# A nanobody against an ester cyclase

The target is an ester cyclase from a Dehalococcoidia bacterium.

Target sequence: MSIEEDNKARHYQLIEEVFNKKNLDLVPESFAPGFIDHMPVDELYGEKGTNFTAMLFNAFPDLHWKVEDMIAESDKLATRITMEGTFKGEYLGNAPTGNKVTLSMIIITKWQDGKEVEEWAVYDQLVLYRQLGITPLTP

Starting nanobody, numbered sequentially rather than by an antibody scheme: QVQLVESGGGLVQAGGSLRLSCAASGSTKYPLEMGWYRQAPGKQRELVAAIDFVDKIKYADSVKGRFTLSRDNAKNTVYLQMNSLKPEDTAVYYCNVATLKYYWGQGTQVTVSS

This is the structural model for those sequences.
């Protein structure tokens, strides 16, 4: 089995076990020491110190990621997902509205020795804020 | 569930030091992030320092070089060493632990007199 197919299976497994099944005990073995997350959350809190995954879990207790597509070459993998959830916990200082979310995201992950070492993600923040029923962020 | 026990706050003169500690116990062993926030009267709660699950530490710009965050993984305890304290550091300091949701300590008052 190719390294590309192995990494597809690993990212799929990570999504299912950690994000969909909420198995946080698998986090330490899924990410390499020195893992770098290039996901800027927003500048409202100034320091960007808030962990994005923790924010998602808190805001969306019923969070579910559906894998739509995976394209891999060498040590990198592009995964296209649909994120679904209900806004029931605080998000970036905003009280939950109870609105449902369906958001398309593309994540590029880099893999080494079976662990995620780096990732980049893109999604439409304005679409997200509109779905949540909150005001776009301002400095 | 997660329980947080904070200690170490108090009154100190400007230029002095304090060390805060926060011990986490409960249903999860692998928090995604642990750290400290603070809230001064009339202000929003702001991040002071946090350490994530890969031991990456972030500091607010206003405390860099003066505050040091550390963690004892065996005790699930996070420490904030606050040196060269200034009156503007006066606030209630809250321990924060993030797992599937946010957990907050009761807060400990830090007061820096001029």
């Amino acid at each position: 089995m190719s390294i590309e197919e192995d990494n597809k299976a690993r990212h799929y497994q990570l999504i299912e076990e950690v994000f969909n099944k909420k198995n946080l005990d698998l986090v330490p073995e899924s990410f390499a020491p020195g893992f770098i997350d290039h996901m800027p959350v927003d500048e409202l809190y100034g320091e960007k110190g808030t962990n994005f995954t923790a924010m998602l879990f808190n805001a969306f207790p019923d969070l579910h990621w559906k894998v739509e597509d995976m394209i891999a070459e060498s040590d990198k993998l592009a995964t296209r997902i649909t994120m679904e959830g209900t806004f029931k916990g605080e998000y970036l200082g905003n009280a939950p509205t109870g609105n449902k979310v369906t958001l398309s995201m593309i994540i590029i992950t880099k893999w080494q020795d079976g662990k995620e070492v780096e990732e980049w993600a893109v999604y439409d923040q304005l679409v997200l804020y509109r779905q949540l029923g909150i005001t776009p962020l301002t400095p | 569930q997660v329980q947080l026990v904070e200690s170490g706050g108090g009154l100190v003169q400007a230029g002095g030091s304090l060390r805060l500690s926060c011990a986490a116990s409960g249903s999860t062993k692998y928090p995604l992030e642990m750290g400290w926030y603070r809230q001064a009267p009339g202000k929003q709660r702001e991040l002071v320092a946090a350490i994530d699950f890969v031991d990456k530490i972030k500091y607010a710009d206003s405390v860099k070089g003066r505050f040091t965050l550390s963690r004892d993984n065996a005790k699930n305890t996070v420490y904030l060493q606050m040196n060269s304290l200034k009156p503007e550091d006066t606030a209630v300091y809250y321990c924060n632990v993030a797992t599937l949701k946010y957990y907050w300590g009761q807060g400990t008052q830090v007061t820096v007199s001029s």

All structures and binding effects here are computed predictions, not measurements.

## CDR1 and its neighbours

Q: Might swapping the binder's tyrosine 30 to arginine, glutamate 33 to glutamine and alanine 50 to glutamine weaken binding?

A: Yes, poorer binding is expected, so the starting design remains the current lead. Arg30 keeps target Pro28 but loses Asp25. Gln33 retains the hydrogen bond to target Asn51's backbone and adds Thr50, while Gln50 leans on target Gly49. These gains apparently fall short.

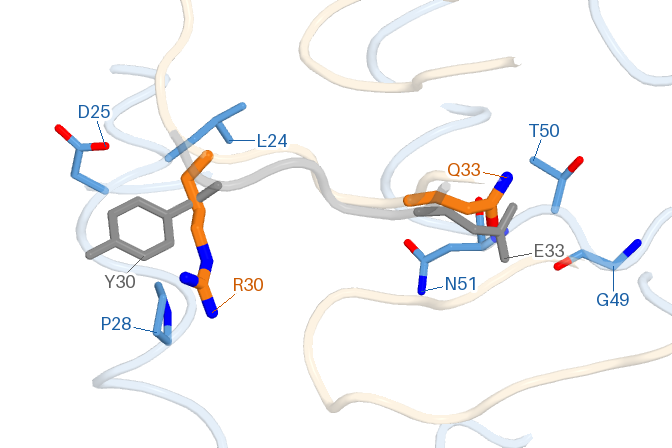
Glutamate 33 to glutamine and tyrosine 30 to arginine near target Pro28 and Asn51, with old side chains gray, new ones orange and target residues blue. Each close-up shows one of several predicted models, with close polar atoms joined by dashes; the discussion ignores those that don't recur across predictions.

Q: Would leucine 32 to isoleucine, glutamate 33 to tyrosine and phenylalanine 53 to leucine keep, gain or lose binding?

A: A large loss is predicted, and the candidate cannot be placed reliably. Leu32 and Phe53 had covered a hydrophobic surface including target Leu24, Val27 and Phe35, but no single swap can be blamed.

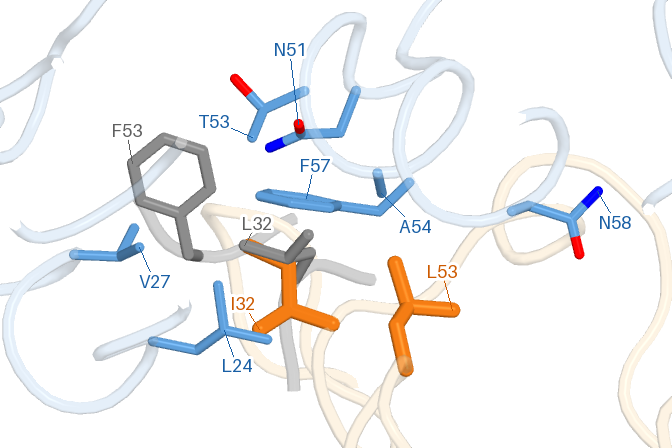
Leucine 32 to isoleucine and phenylalanine 53 to leucine near target Leu24, Val27 and Phe57.

Q: Are tyrosine 30 to valine and leucine 100 to aspartate together affinity-enhancing, reducing or neutral?

A: Neutral, by prediction, and neither is kept. Val30 adds target Leu24 as Asp100, in CDR3, leaves it, so the effects may cancel. Binder Tyr102 also loses its backbone hydrogen bond to target Asn58.

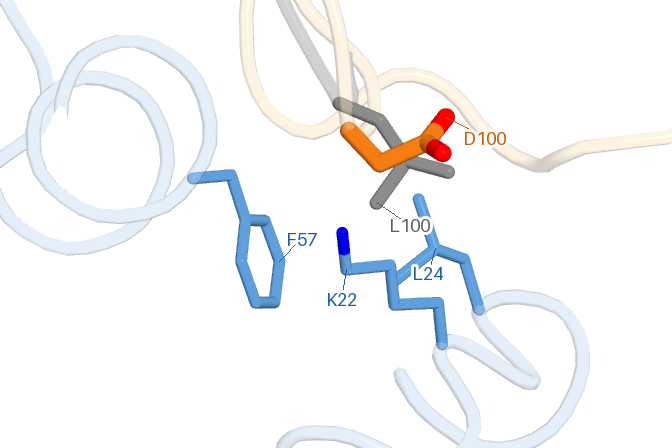
Leucine 100 to aspartate near target Lys22, Leu24 and Phe57.

Q: Could glutamate 33 to aspartate, phenylalanine 53 to histidine and threonine 99 to valine tighten the hold?

A: No, a far looser hold is expected, with no dependable structure. Shorter aspartate may not reach target Asn51, and polar histidine may suit target Phe31 and Phe35 poorly.

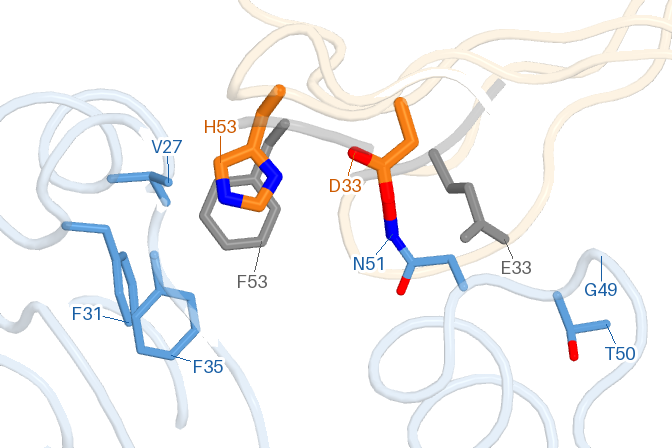
Phenylalanine 53 to histidine and glutamate 33 to aspartate near target Phe31, Phe35 and Asn51.

Q: Might leucine 32 to methionine, glutamate 33 to glutamine and tyrosine 102 to tryptophan weaken binding?

A: Yes, far poorer binding is predicted, and the placement is uncertain. Leu32 and Tyr102 both met target Ala54, where longer or bulkier replacements may not fit.

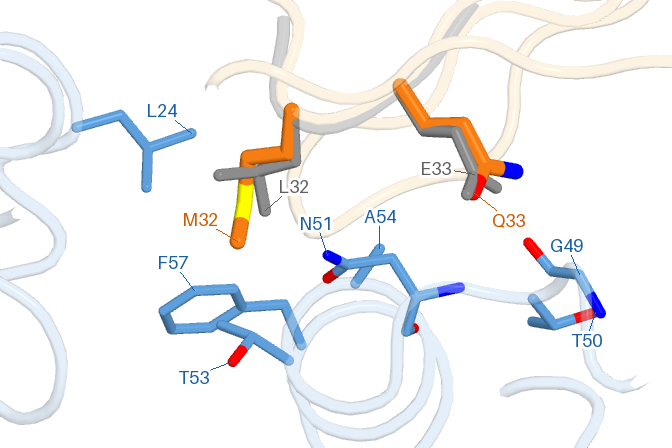
Leucine 32 to methionine and glutamate 33 to glutamine, overlaid on the earlier pose near target Asn51 and Ala54.

## The loops facing target Pro28 and Asn58

Q: Would tyrosine 30 to proline, lysine 101 to histidine and tyrosine 102 to valine keep, gain or lose binding?

A: A loss is expected. Pro30 adds target Leu24, and position 101 stays marginal. Val102 keeps the backbone bond to target Asn58 but no longer reaches Ala54 or Met55, a plausible cost.

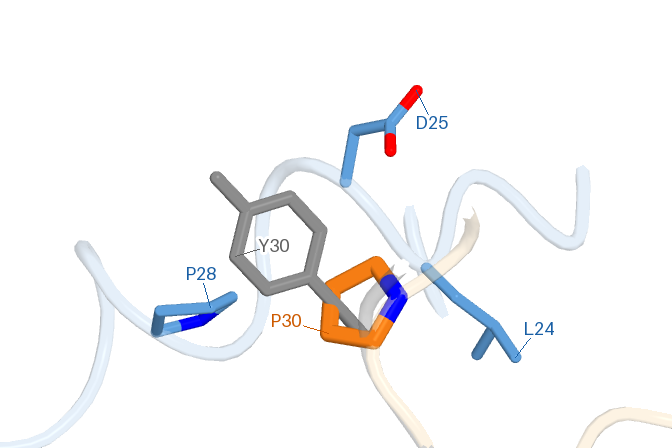
Tyrosine 30 to proline near target Leu24, Asp25 and Pro28.

Q: How would you categorise leucine 100 to arginine with tyrosine 102 to tryptophan?

A: Strongly affinity-reducing, by prediction, with no reliable placement. Leu100 lay against target Lys22, Leu24 and Phe57, where arginine may meet both a like charge and an oily surface. Tryptophan may contribute too.

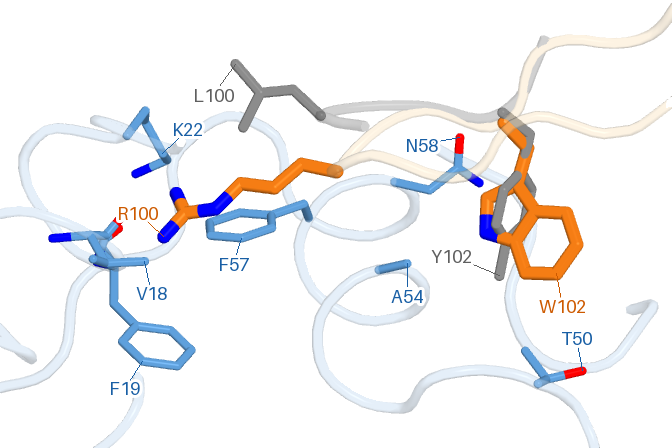
Leucine 100 to arginine and tyrosine 102 to tryptophan, overlaid on the earlier pose near target Lys22, Phe57 and Asn58.

Q: Could tyrosine 30 to valine, phenylalanine 53 to tyrosine and valine 54 to phenylalanine tighten the hold?

A: Yes, a tighter hold is predicted, and this becomes the current lead. In CDR2, Val54 reached only target Phe35, whereas Phe54 spans Val27, Phe31 and Phe35. Tyr53 shifts toward target Pro28, Val30 trades target Asp25 for Leu24, and binder Leu32 leaves target Val27. Aromatic packing at 54 may help, though no swap is isolated.

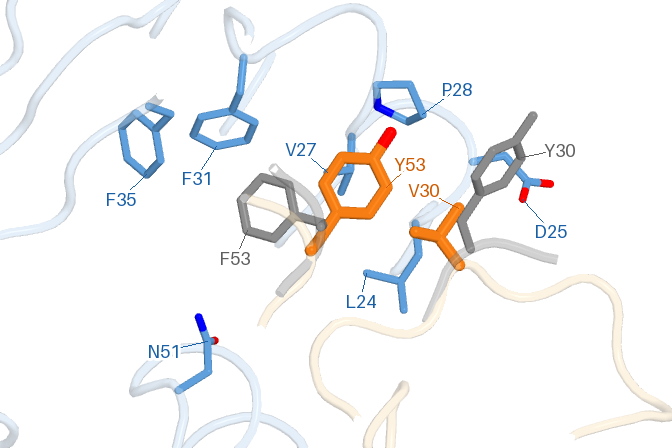
Tyrosine 30 to valine and phenylalanine 53 to tyrosine near target Leu24, Val27 and Pro28.

Q: Might leucine 32 to isoleucine with tyrosine 102 to arginine weaken binding?

A: No, better binding is expected, and both swaps join the current lead. Ile32 keeps target Leu24, Ala54 and Phe57 and adds Asn51. Arg102 preserves the backbone bond to target Asn58 and gains a hydrogen bond to Thr50, as suits a long polar side chain. Either swap could be responsible.

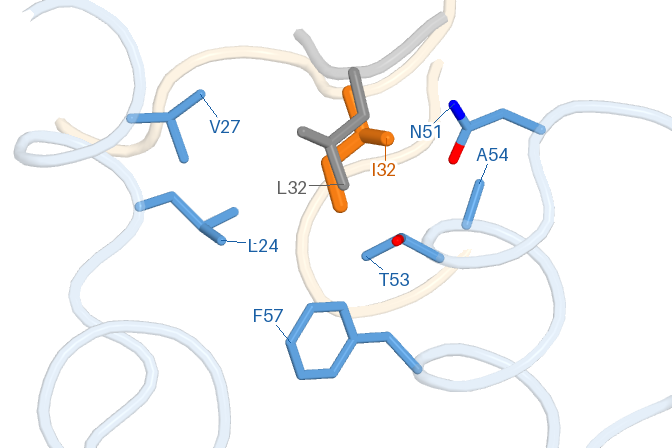
Leucine 32 to isoleucine near target Leu24, Asn51 and Phe57.

Q: Would threonine 99 to alanine, leucine 100 to alanine and arginine 102 to glycine keep, gain or lose binding?

A: A large loss is predicted, without a trustworthy structure. Trimming CDR3 probably uncovers target Leu24 and Phe57 and removes the bond to Thr50, while glycine may loosen the loop.

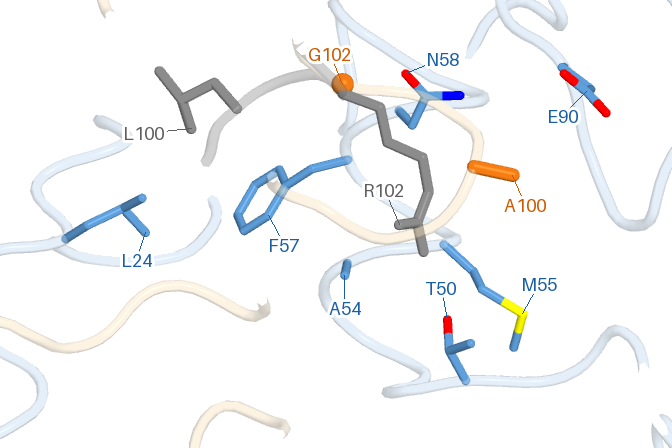
Leucine 100 to alanine and arginine 102 to glycine, overlaid on the earlier pose near target Thr50 and Phe57.

## Around target Asn51 and Phe57

Q: Is glutamate 33 to glycine with lysine 56 to threonine affinity-enhancing, reducing or neutral?

A: Strongly reducing, as computed, and no convincing complex emerges. Glu33 hydrogen-bonded to target Thr50 and Asn51's backbone, whereas Lys56 only grazed target Met39, so losing glutamate seems the likelier cause.

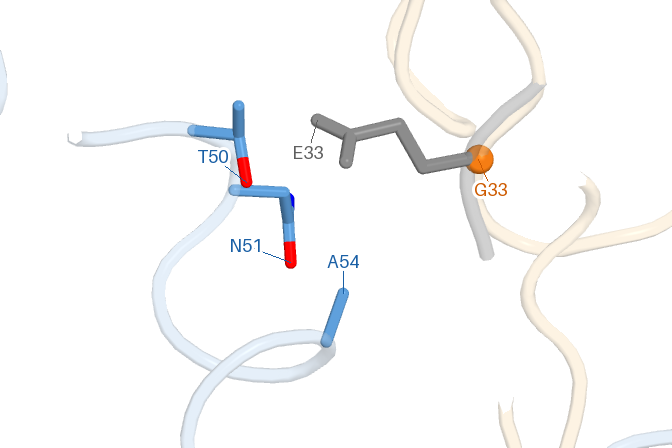
Glutamate 33 to glycine, overlaid on the earlier pose near target Thr50 and Asn51.

Q: Could isoleucine 32 to leucine, alanine 98 to phenylalanine and leucine 100 to valine tighten the hold?

A: No, a far looser hold is predicted. Phe98 settles against target Ala54, Phe57 and Asn58, but Val100 loses target Phe57, and Leu32 trades target Asn51 for Thr53. Binder Arg102 loses its hydrogen bonds, perhaps displaced by the new ring, and binder Lys58 loses its bond to target Gly46. A new salt bridge from Lys56 to target Asp42 does not compensate.

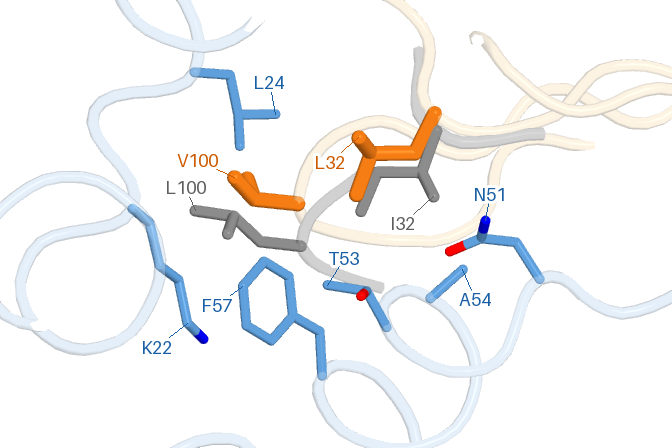
Isoleucine 32 to leucine and leucine 100 to valine near target Leu24 and Phe57.

Q: Might threonine 28 to serine, valine 30 to tyrosine and phenylalanine 54 to leucine weaken binding?

A: Yes, far poorer binding is expected. Ser28 stays peripheral and Tyr30 adds target Val27, but Leu54 trades target Phe31 for Asp37, and binder Ile32 loses target Phe57. Although binder Tyr53 picks up Phe31 and new polar contacts form, the hydrophobic fit seems to suffer.

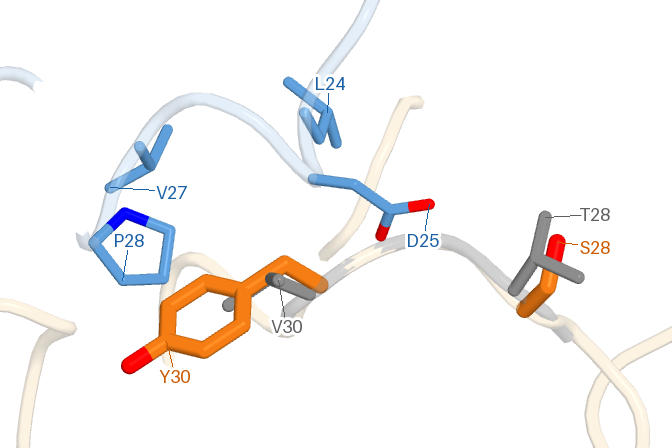
Valine 30 to tyrosine and threonine 28 to serine near target Asp25, Val27 and Pro28.

Q: Would aspartate 52 to asparagine, lysine 56 to proline and leucine 100 to methionine keep, gain or lose binding?

A: A large loss is predicted, with the placement unresolved. Asp52's hydrogen bond to target Asn51 and Leu100's fit against target Phe57 are both at risk, and proline may distort CDR2.

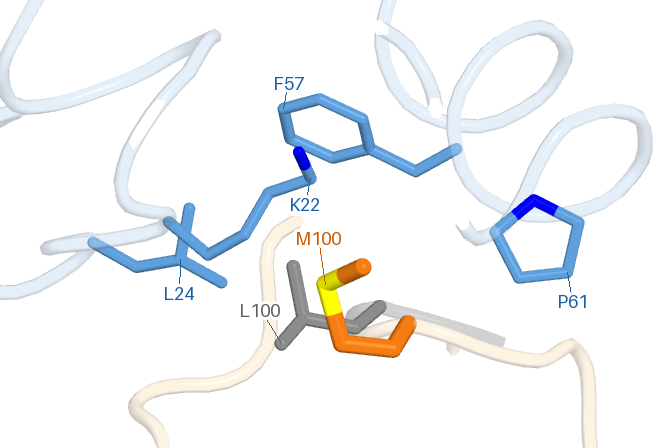
Leucine 100 to methionine near target Lys22, Leu24 and Phe57.

## The edges near target Asp42 and Lys22

Q: How would you categorise tyrosine 53 to leucine, lysine 58 to valine and leucine 100 to isoleucine?

A: Affinity-reducing, by prediction. Valine cannot replace Lys58's salt bridge to target Asp42 or its hydrogen bonds to the backbones of target Gly46 and Gly49. Leu53 keeps target Val27, but Ile100 loses target Phe57, and binder Arg102 loses its backbone bond to target Asn58.

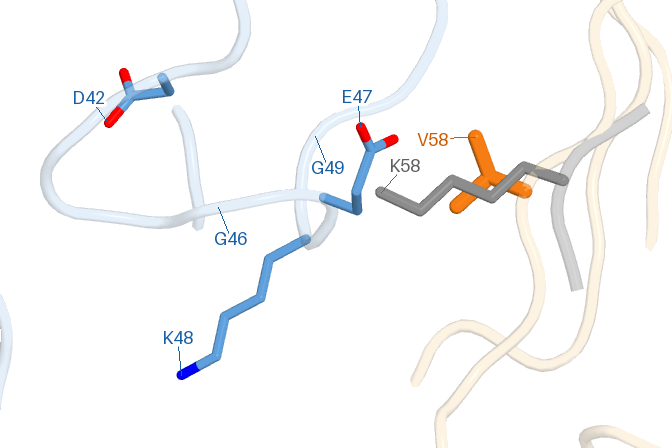
Lysine 58 to valine near target Asp42, Gly46 and Gly49.

Q: Could lysine 29 to histidine, isoleucine 32 to leucine and aspartate 52 to asparagine tighten the hold?

A: No, a far looser hold is expected. His29 lacks lysine's hydrogen bond to target Lys22's backbone. Asn52 loses the bond to target Asn51, though Leu32's backbone gains one there. Binder Lys58 loses its salt bridge to target Asp42 while binder Arg45 pairs with target Glu90, suggesting that the nanobody shifts.

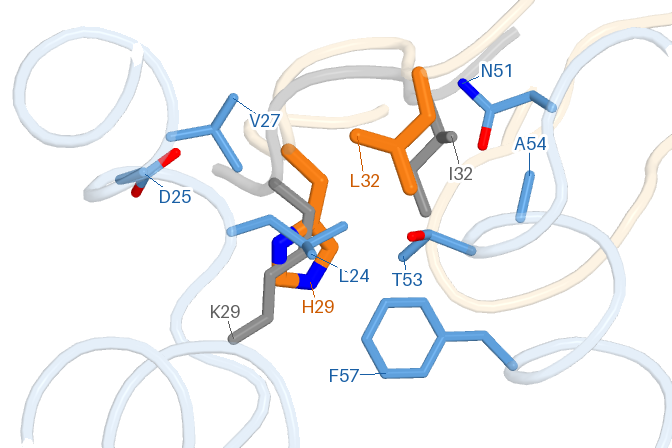
Isoleucine 32 to leucine and lysine 29 to histidine near target Leu24 and Asn51.

Q: Might lysine 29 to serine with valine 30 to tyrosine weaken binding?

A: Yes, far poorer binding is predicted. Short Ser29 loses the bond to target Lys22, and both positions leave target Leu24. Binder Lys58 again parts from target Asp42, so changes in CDR1 may be felt across the interface.

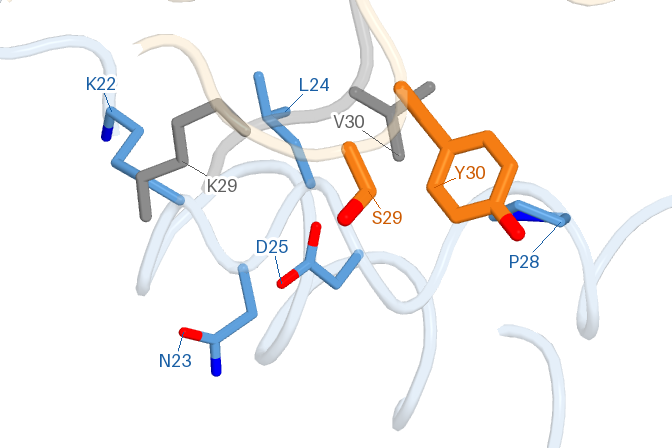
Valine 30 to tyrosine and lysine 29 to serine near target Lys22, Leu24 and Pro28.

## The whole interface

The best design carries tyrosine 30 to valine, leucine 32 to isoleucine, phenylalanine 53 to tyrosine, valine 54 to phenylalanine and tyrosine 102 to arginine. Its interface is confidently modelled, and its predicted binding is far better than the starting design's.

Final sequence: QVQLVESGGGLVQAGGSLRLSCAASGSTKVPIEMGWYRQAPGKQRELVAAIDYFDKIKYADSVKGRFTLSRDNAKNTVYLQMNSLKPEDTAVYYCNVATLKRYWGQGTQVTVSS

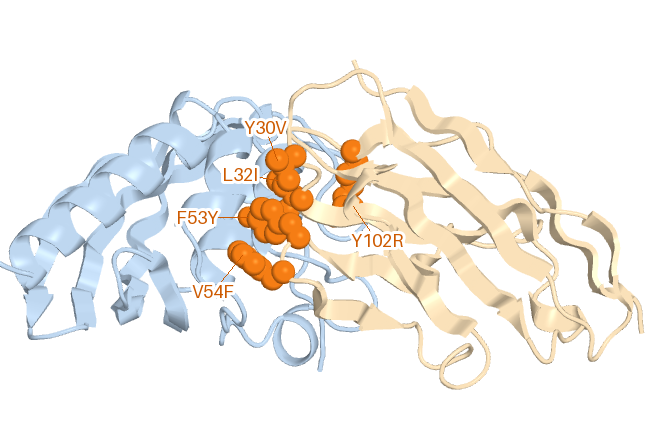
The final complex, with the target pale blue, the binder pale orange and side chains changed from the start as orange spheres.

The predictions favor branched hydrophobic side chains at binder positions 30, 32 and 100 around target Leu24 and Phe57, and aromatics at 53 and 54 over target Val27, Phe31 and Phe35. Around these they favor polar anchors: acidic Glu33 and Asp52 at target Thr50 and Asn51, Arg102 linking target Thr50 and Asn58, Lys29 reaching target Lys22's backbone, and Lys58 pairing with target Asp42.

Because the swaps come in groups, each preference is an inference. With that caution, the predictions argue against replacing the binder's Glu33, shortening Lys29 or Lys58, stripping CDR3's side chains, or restoring tyrosine at 30 in this design.